# Nanobody replacements against a CcdB family protein

The target was a CcdB family protein from Sphingomonas sp.

Target sequence: MAQFDAVKLRSGEFVVVLQSDLVDYLPTRLVAPLVPIDEAPSKVDRLNPIVTIDGRQYLIAVHLAATVPARQIGPTEMMLRDYDFMIKAALDILISGF

Starting nanobody, numbered sequentially along the chain: QVQLVESGGGLVQAGGSLRLSCAASGFTESIDQIRWYRQAPGKEREWVAAIIIVTDQTYYADSVKGRFTISRDNAKNTVYLQMNSLKPEDTAVYYCNVVLVATGPSSENYWGQGTQVTVSA

Computed backbone of the complex, before any changes:
Amino acid sequence: MAQFDAVKLRSGEFVVVLQSDLVDYLPTRLVAPLVPIDEAPSKVDRLNPIVTIDGRQYLIAVHLAATVPARQIGPTEMMLRDYDFMIKAALDILISGF
Amino acid sequence: QVQLVESGGGLVQAGGSLRLSCAASGFTESIDQIRWYRQAPGKEREWVAAIIIVTDQTYYADSVKGRFTISRDNAKNTVYLQMNSLKPEDTAVYYCNVVLVATGPSSENYWGQGTQVTVSA
């Protein structure tokens, strides 16, 4: 499991890991939900970027980021490292406003 | 079959402008992103800009925000990098990069051969 991996939690939720690999020794992980675009608002903005996983579009609900115990993290479904600039830009909006 | 062709590089004085082009052809799969990277001598390749094809959203590295603009023309799969207010530290080989819509756990990437940009003081 690495930063920006899309994983399923043991409880079944689909999330992207936001936690930096530099602090992977912590017992928790900061994650954000991956919401299928047909179950989410239709507008695309920089706070809620869109990614494609297995041919289906998901919204990364950065404003719903939460911490989970590291033991809840399942196997990697997709590595979203190629979207790192996009996810970081969304986090910058949430945390810093720019 | 698959081709990424960069053009528009050259020598320019500080404060000047250049426009790079990247023409992508021969792709049978859907393109997710087109990105620009650069590599200065002795340094790691670094990300510069990206455009997300389905949304036309654009993203920039902090070092180039406000000076560089990535855009797409009406012909699909061709992108431009307009570079204004160029500085000597922008000197690098600039690479076009295409990321395909993933069908597995990781995305496939394709790289152009690069075009040299040299900014003189």
């Amino acid at each position: 499991m690495a930063q920006f991996d899309a994983v399923k939690l043991r409880s079944g939720e689909f999330v992207v890991v936001l936690q930096s690999d530099l602090v992977d020794y912590l017992p928790t992980r900061l994650v954000a939900p991956l919401v299928p675009i047909d179950e989410a608002p239709s507008k695309v903005d920089r706070l809620n970027p869109i990614v494609t996983i297995d041919g289906r579009q998901y919204l990364i609900a950065v404003h719903l980021a939460a911490t989970v115990p590291a033991r809840q993290i399942g196997p990697t479904e997709m590595m979203l490292r190629d979207y790192d600039f996009m996810i970081k830009a969304a986090l910058d909006i949430l945390i810093s406003g720019f | 079959q698959v081709q990424l062709v960069e053009s528009g590089g050259g020598l320019v004085q500080a404060g000047g402008s250049l426009r790079l082009s990247c023409a992508a052809s021969g792709f049978t799969e859907s393109i997710d992103q087109i990105r620009w990277y650069r590599q200065a001598p002795g340094k790691e390749r670094e990300w510069v800009a990206a455009i997300i094809i389905v949304t036309d959203q654009t993203y920039y590295a902090d070092s180039v925000k406000g000076r560089f603009t990535i855009s797409r023309d009406n012909a699909k799969n061709t992108v431009y990098l307009q570079m204004n207010s160029l500085k000597p530290e922008d000197t690098a080989v600039y690479y076009c990069n295409v990321v395909l819509v993933a069908t597995g756990p990781s995305s496939e990437n394709y790289w152009g051969q690069g075009t040299q940009v040299t900014v003189s003081a």

None of these binders was made or assayed, and every structure and binding effect is a computed prediction.

## Candidate 1: Leu52, Glu104, Lys105 and Leu109

Leucine in place of the binder's Ile52, glutamate in place of Gly104, lysine in place of Pro105 and leucine in place of Asn109 were predicted to be severely damaging. In the starting design, Ile52 in CDR2 lay against the target's helical Phe85 and Met86. In CDR3, Gly104 made little contact, Pro105 shared a backbone hydrogen bond with target Met79, and Asn109 hydrogen-bonded to target Asp82. The candidate could not be placed reliably, so the starting design remained the baseline.

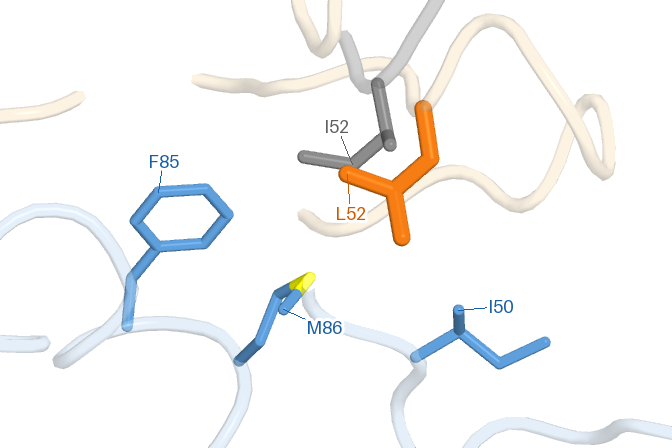
Leucine in place of Ile52 near target Ile50, Phe85 and Met86, with the old side chain gray, the new one orange and target residues blue. Throughout, dashed lines are the polar contacts of just the one model drawn; some don't hold up in repeat predictions, and the text doesn't count them.

## Candidate 2: Pro99 and Lys106

Proline in place of Val99 and lysine in place of Ser106 gave a far poorer predicted binder, and both were dropped. Val99 had rested on target Asp82, while Ser106 only grazed target Met79. No dependable complex emerged. Proline may have distorted the base of CDR3, but its effect was not separated from lysine's.

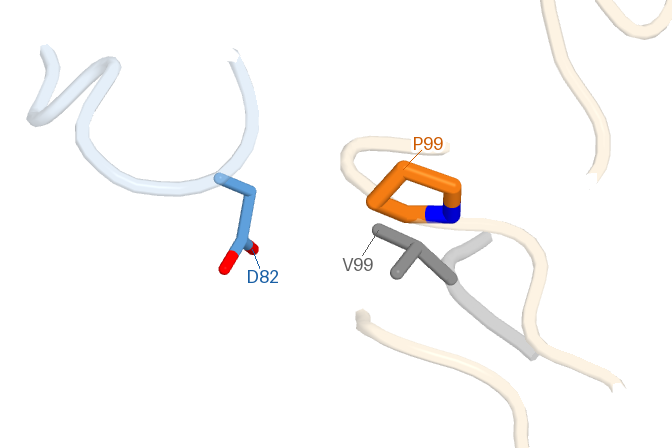
Proline in place of Val99 beside target Asp82.

## Candidate 3: Ser32 and Tyr109

With serine in place of Asp32 and tyrosine in place of Asn109, predicted binding was weaker. Ser32 in CDR1 kept the hydrogen bond to target Tyr83 but no longer packed against it, and Tyr109 lost asparagine's bond to target Asp82. The binder's Arg35 and Val99 also stopped packing against target Phe85 and Asp82, respectively, suggesting a general loosening. The baseline stood.

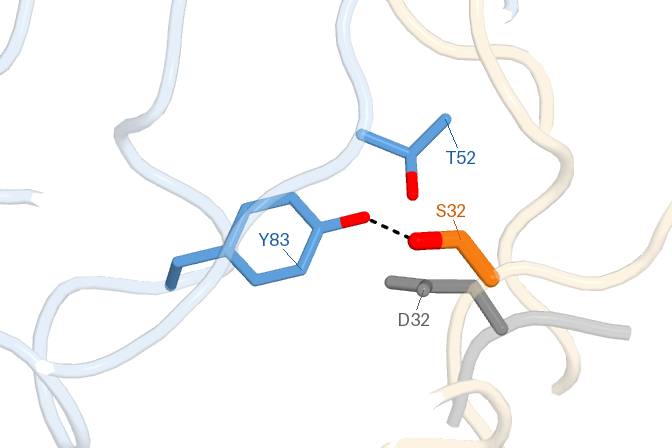
Serine in place of Asp32, with target Thr52 and Tyr83.

## Candidate 4: Ile35 and Phe55

Isoleucine in place of Arg35 and phenylalanine in place of Thr55 were expected to reduce affinity sharply and were discarded. Arg35 in CDR1 had formed a salt bridge with target Asp82, hydrogen-bonded to its backbone, and leaned on it and Phe85. Thr55 had touched target Val44. The new binding mode was uncertain, but losing the charge pair plausibly contributed.

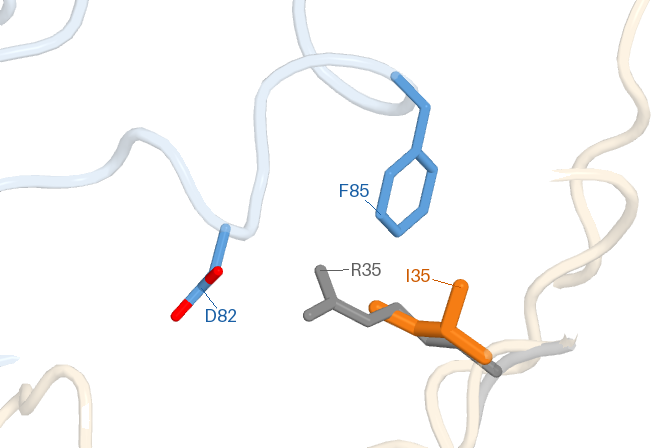
Isoleucine in place of Arg35, laid onto the earlier pose beside target Asp82 and Phe85.

## Candidate 5: Lys35

Lysine in place of Arg35 was predicted to be advantageous. It preserved the salt bridge and backbone hydrogen bond with target Asp82 and the contact with Phe85, although it no longer packed against Asp82. Nearby, the binder's Gln33 gained contact with target Tyr83. The slimmer cation may have let its neighbors settle while still satisfying the acid. This candidate became the baseline.

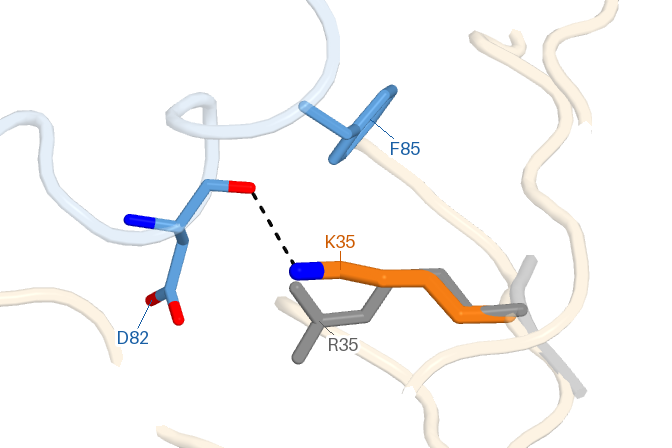
Lysine in place of Arg35, with target Asp82 and Phe85.

## Candidate 6: Tyr107

Tyrosine in place of Ser107 was predicted to be highly deleterious on this baseline and was not kept. The CDR3 serine had only brushed target Met78 and Asp82. The candidate yielded no trustworthy complex, and those faint contacts did not explain the loss.

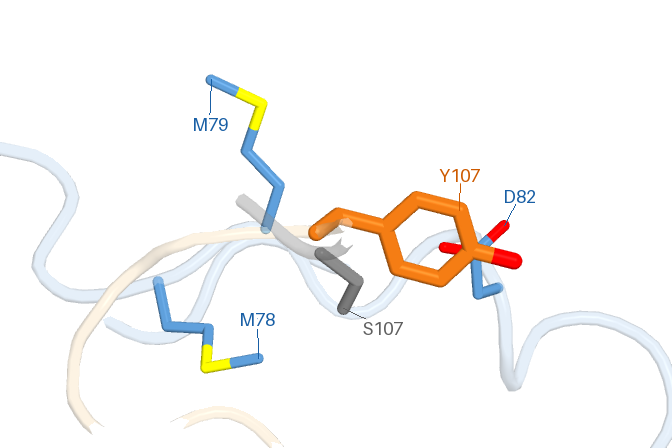
Tyrosine in place of Ser107, overlaid on the earlier pose with target Met78, Met79 and Asp82.

## Candidate 7: Arg35 and Leu52

Arginine in place of Lys35 and leucine in place of Ile52 made a poorer predicted binder, leaving the baseline unchanged. Arginine retained the polar bonds to target Asp82 but lost Phe85, while leucine kept target Phe85 but lost Met86. Packing against target Tyr83 shifted from the binder's Gln33 to Asp32. Since arginine undid an earlier gain, leucine's own cost was unclear.

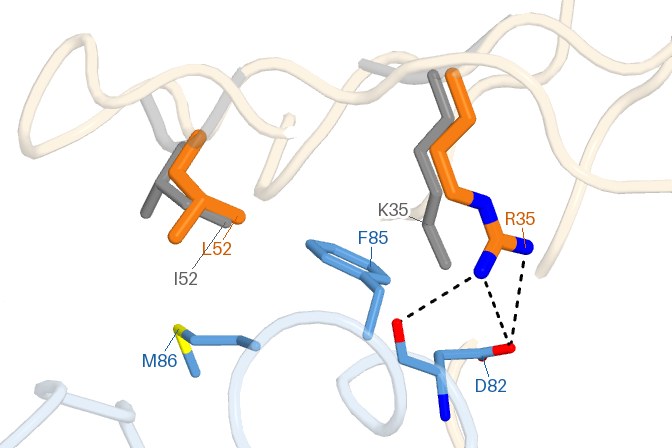
Arginine in place of Lys35 and leucine in place of Ile52, with target Asp82, Phe85 and Met86.

## Candidate 8: Tyr32

Predicted binding was much weaker with tyrosine in place of Asp32, and the baseline stayed. Aspartate had hydrogen-bonded to target Tyr83. The candidate had no reliable placement, though a bulky ring may have been hard to fit where a short polar group had served.

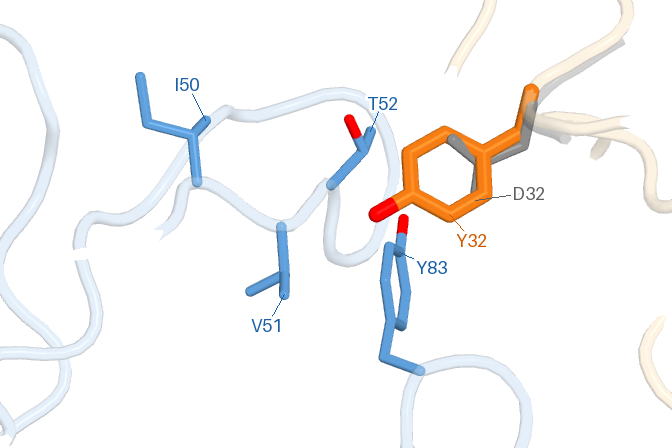
Tyrosine in place of Asp32, laid onto the earlier pose near target Ile50, Thr52 and Tyr83.

## Candidate 9: Phe33, Asp52, Arg104 and Arg105

Phenylalanine in place of Gln33, aspartate in place of Ile52 and arginine in place of both Gly104 and Pro105 were predicted to be very damaging, and none was retained. Gln33 had bonded to the backbone of target Asp82 and lain against Tyr83 and Phe85. Ile52 had covered target Phe85 and Met86, Gly104 had skimmed target Met78, and Pro105 had paired with the backbone of target Met79. Burying aspartate against hydrophobic residues was one likely penalty, but no credible complex was available to check this.

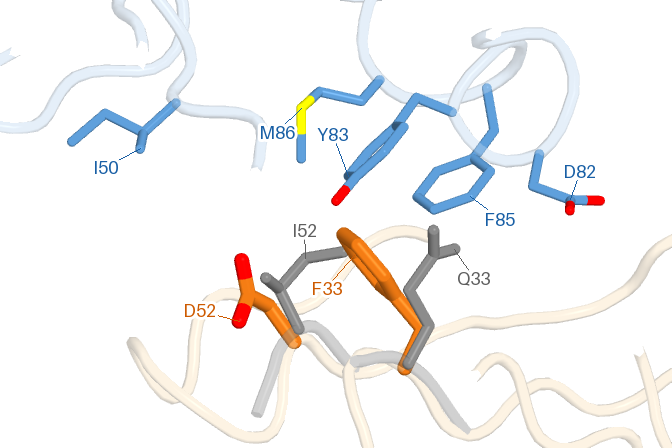
Phenylalanine in place of Gln33 and aspartate in place of Ile52, overlaid on the earlier pose with target Asp82, Tyr83, Phe85 and Met86.

## Candidate 10: Asn32 and Leu109

Asparagine in place of Asp32 and leucine in place of Asn109 were expected to reduce affinity greatly, so the baseline held. The original residues had hydrogen-bonded to target Tyr83 and Asp82, respectively. Leucine's side chain cannot make such a bond, which may have mattered, but the new contacts could not be determined.

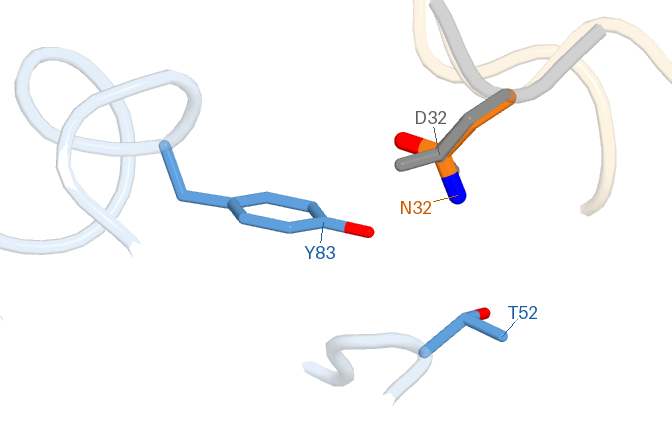
Asparagine in place of Asp32, superimposed on the earlier pose with target Thr52 and Tyr83.

## Candidate 11: Phe35

Phenylalanine in place of Lys35 produced a much poorer predicted binder and was dropped. Lysine had engaged both the charge and the backbone of target Asp82 while touching Phe85. No convincing complex formed, suggesting that an aromatic ring could not substitute for those polar bonds.

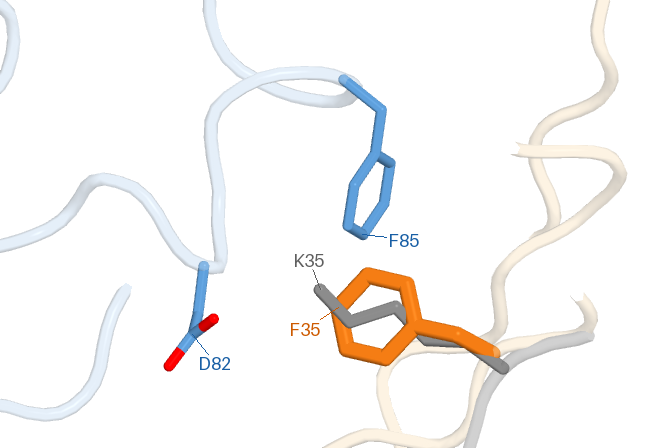
Phenylalanine in place of Lys35, laid onto the earlier pose beside target Asp82 and Phe85.

## Candidate 12: Pro101, Arg103, Arg105 and Tyr107

Proline in place of Val101, arginine in place of both Thr103 and Pro105, and tyrosine in place of Ser107 were together predicted to be beneficial. Positions 101 and 103 went from faint contacts to no consistent ones. Arg105 kept the backbone bond to target Met79 and added packing against Glu77. Tyr107 reached much further than serine, bonding to the backbone of target Thr52 and nestling among Met78, Leu80 and Tyr83. The binder's Ile52 also gained target Tyr83.

Because Tyr107 alone had been predicted to be deleterious, the accompanying replacements may have reshaped CDR3 to accommodate it. All four entered the baseline.

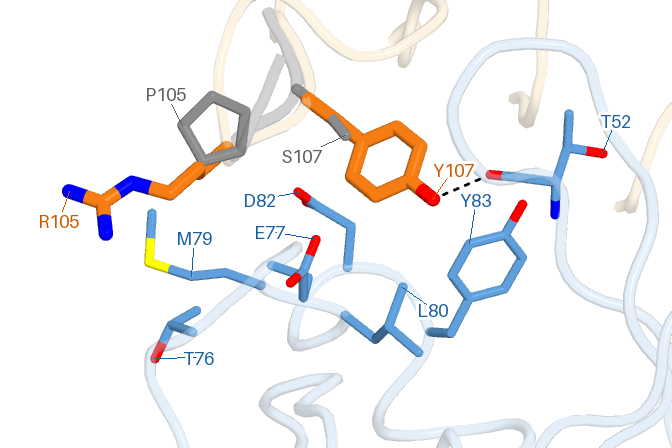
Tyrosine in place of Ser107 and arginine in place of Pro105, with target Thr52, Glu77, Met79, Leu80 and Tyr83.

## Candidate 13: Arg35, Thr103, Pro105 and Ser107

With arginine in place of Lys35, threonine in place of Arg103, proline in place of Arg105 and serine in place of Tyr107, predicted binding was far weaker. Arg35 still held target Asp82 and Pro105 still bonded to target Met79, but tyrosine's contacts and the packing against target Glu77 disappeared. Thr103 merely grazed target Asp54. New hydrogen bonds from Ser107 to target Asp82 and between the backbones of Ala102 and target Asp54 apparently did not compensate. These reversions were not kept.

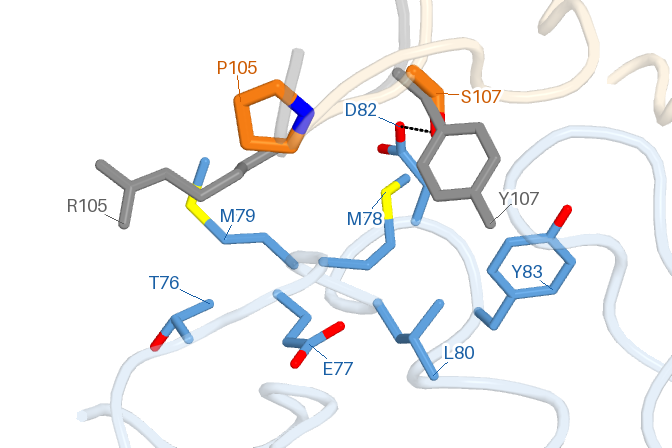
Serine in place of Tyr107 and proline in place of Arg105, with target Glu77, Met78, Met79, Asp82 and Tyr83.

## Candidate 14: Met57 and Gly102

Methionine in place of the binder's Gln57 and glycine in place of Ala102 were expected to enhance affinity. In CDR2, glutamine had scarcely reached target Val44 and Asp45, whereas methionine lay against Val44 and Arg46 of that loop. Gly102 gave up alanine's contact with target Met78. Methionine's flexible, nonpolar chain offered a plausible explanation, although glycine might also have eased strain in CDR3. Both were carried into the baseline.

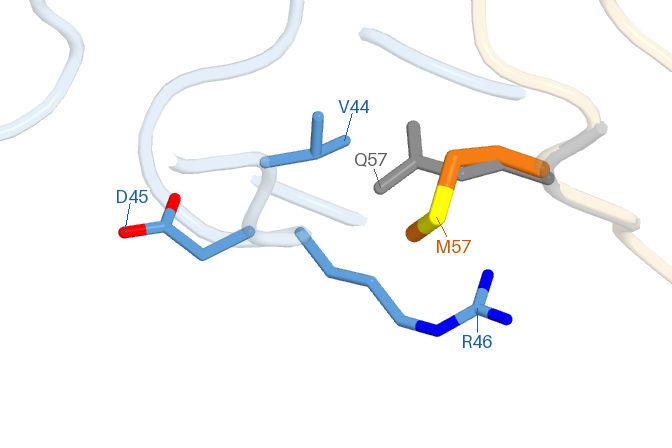
Methionine in place of Gln57 beside target Val44, Asp45 and Arg46.

## Candidate 15: Val33 and Ile107

Valine in place of Gln33 and isoleucine in place of Tyr107 were predicted to be damaging and were set aside. Both kept most of their predecessors' packing but lost the hydrogen bonds to the target backbone, at Asp82 and Thr52 respectively. The binder's Ile52 and Thr55 also lost contacts, while Asp32, Pro101 and Gly102 gained some. Hydrophobic contact alone seemed an incomplete substitute.

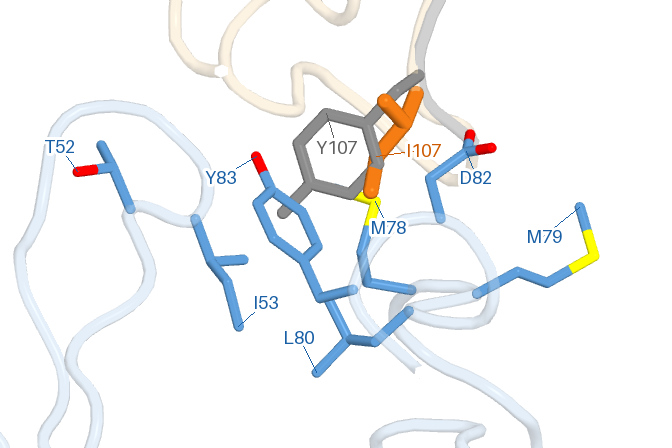
Isoleucine in place of Tyr107, with target Thr52, Met78, Leu80 and Tyr83.

## Candidate 16: Ser107

Serine in place of Tyr107 gave a poorer predicted binder, so tyrosine stayed. Serine hydrogen-bonded to target Asp82 but surrendered the bond to Thr52 and the ring's packing against Met78, Leu80, Asp82 and Tyr83. The binder's Arg105 also lost target Glu77. This single replacement indicated that tyrosine itself contributed within the remodelled loop.

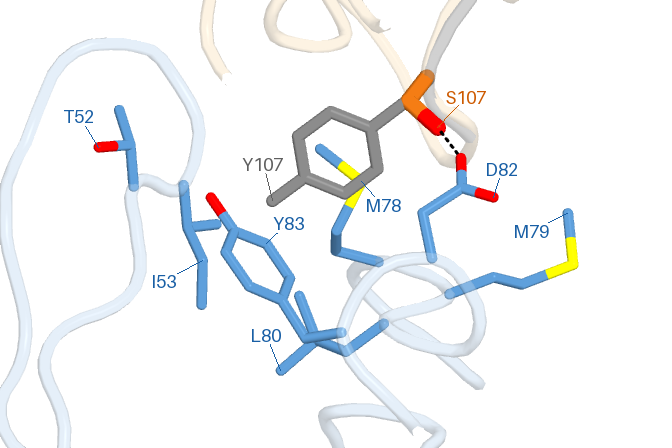
Serine in place of Tyr107, with target Thr52, Met78, Leu80, Asp82 and Tyr83.

## Candidate 17: Met33 and Asn59

Methionine in place of Gln33 and asparagine in place of Tyr59 were predicted to be strongly deleterious, and the baseline stood. Gln33 had bonded to the backbone of target Asp82, and Tyr59 in CDR2 had spanned target Phe85, Met86 and Ala89. The candidate could not be positioned with confidence. Losing either the amide's bond or the ring's broad surface could have been responsible.

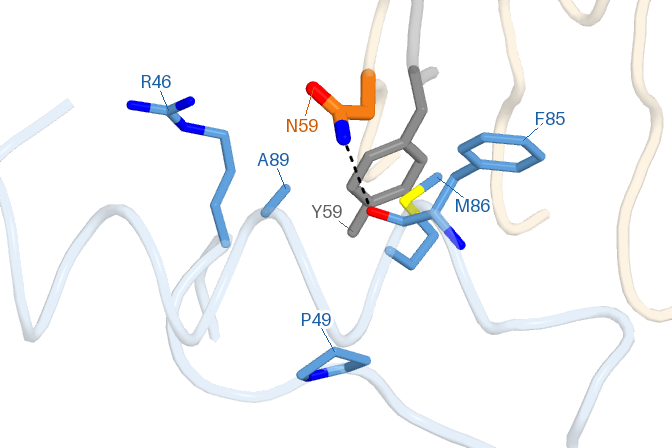
Asparagine in place of Tyr59, with target Arg46, Phe85, Met86 and Ala89.

## The resulting design

Candidate 14 was the best overall, a far better predicted binder than the start, with a confidently modelled interface. It carried the replacements Lys35, Met57, Pro101, Gly102, Arg103, Arg105 and Tyr107.

Final sequence: QVQLVESGGGLVQAGGSLRLSCAASGFTESIDQIKWYRQAPGKEREWVAAIIIVTDMTYYADSVKGRFTISRDNAKNTVYLQMNSLKPEDTAVYYCNVVLPGRGRSYENYWGQGTQVTVSA

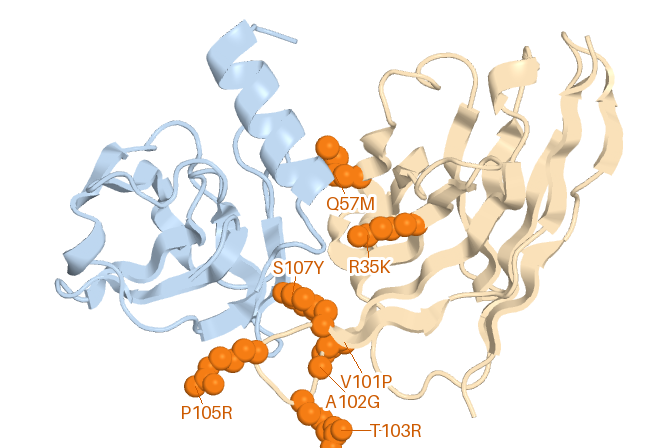
The whole final complex, with the target pale blue, the binder pale orange and side chains differing from the start as orange spheres.

## What this target wants from a binder

The predictions favored polar partners for target Asp82 and Tyr83: a cation at binder position 35, preferably lysine, supported by hydrogen bonds from Asp32, Gln33 and Asn109. Beside these, the binder's Trp47, Ala50, Ile52 and Tyr59 supplied nonpolar cover for the target helix bearing Phe85, Met86 and Ala89.

In CDR3, they favored backbone pairing between position 105 and target Met79, and a tyrosine at 107 that both packed and hydrogen-bonded, though only alongside other loop changes. Arg105 and Met57 extended the contact surface, but neither was tried alone.

They disfavored phenylalanine at 35 and tyrosine at 32. On the less direct evidence of combined replacements, they also argued against charge at 52, proline at 99, a small polar residue at 59, and removing the hydrogen-bonding amides at 33 and 109.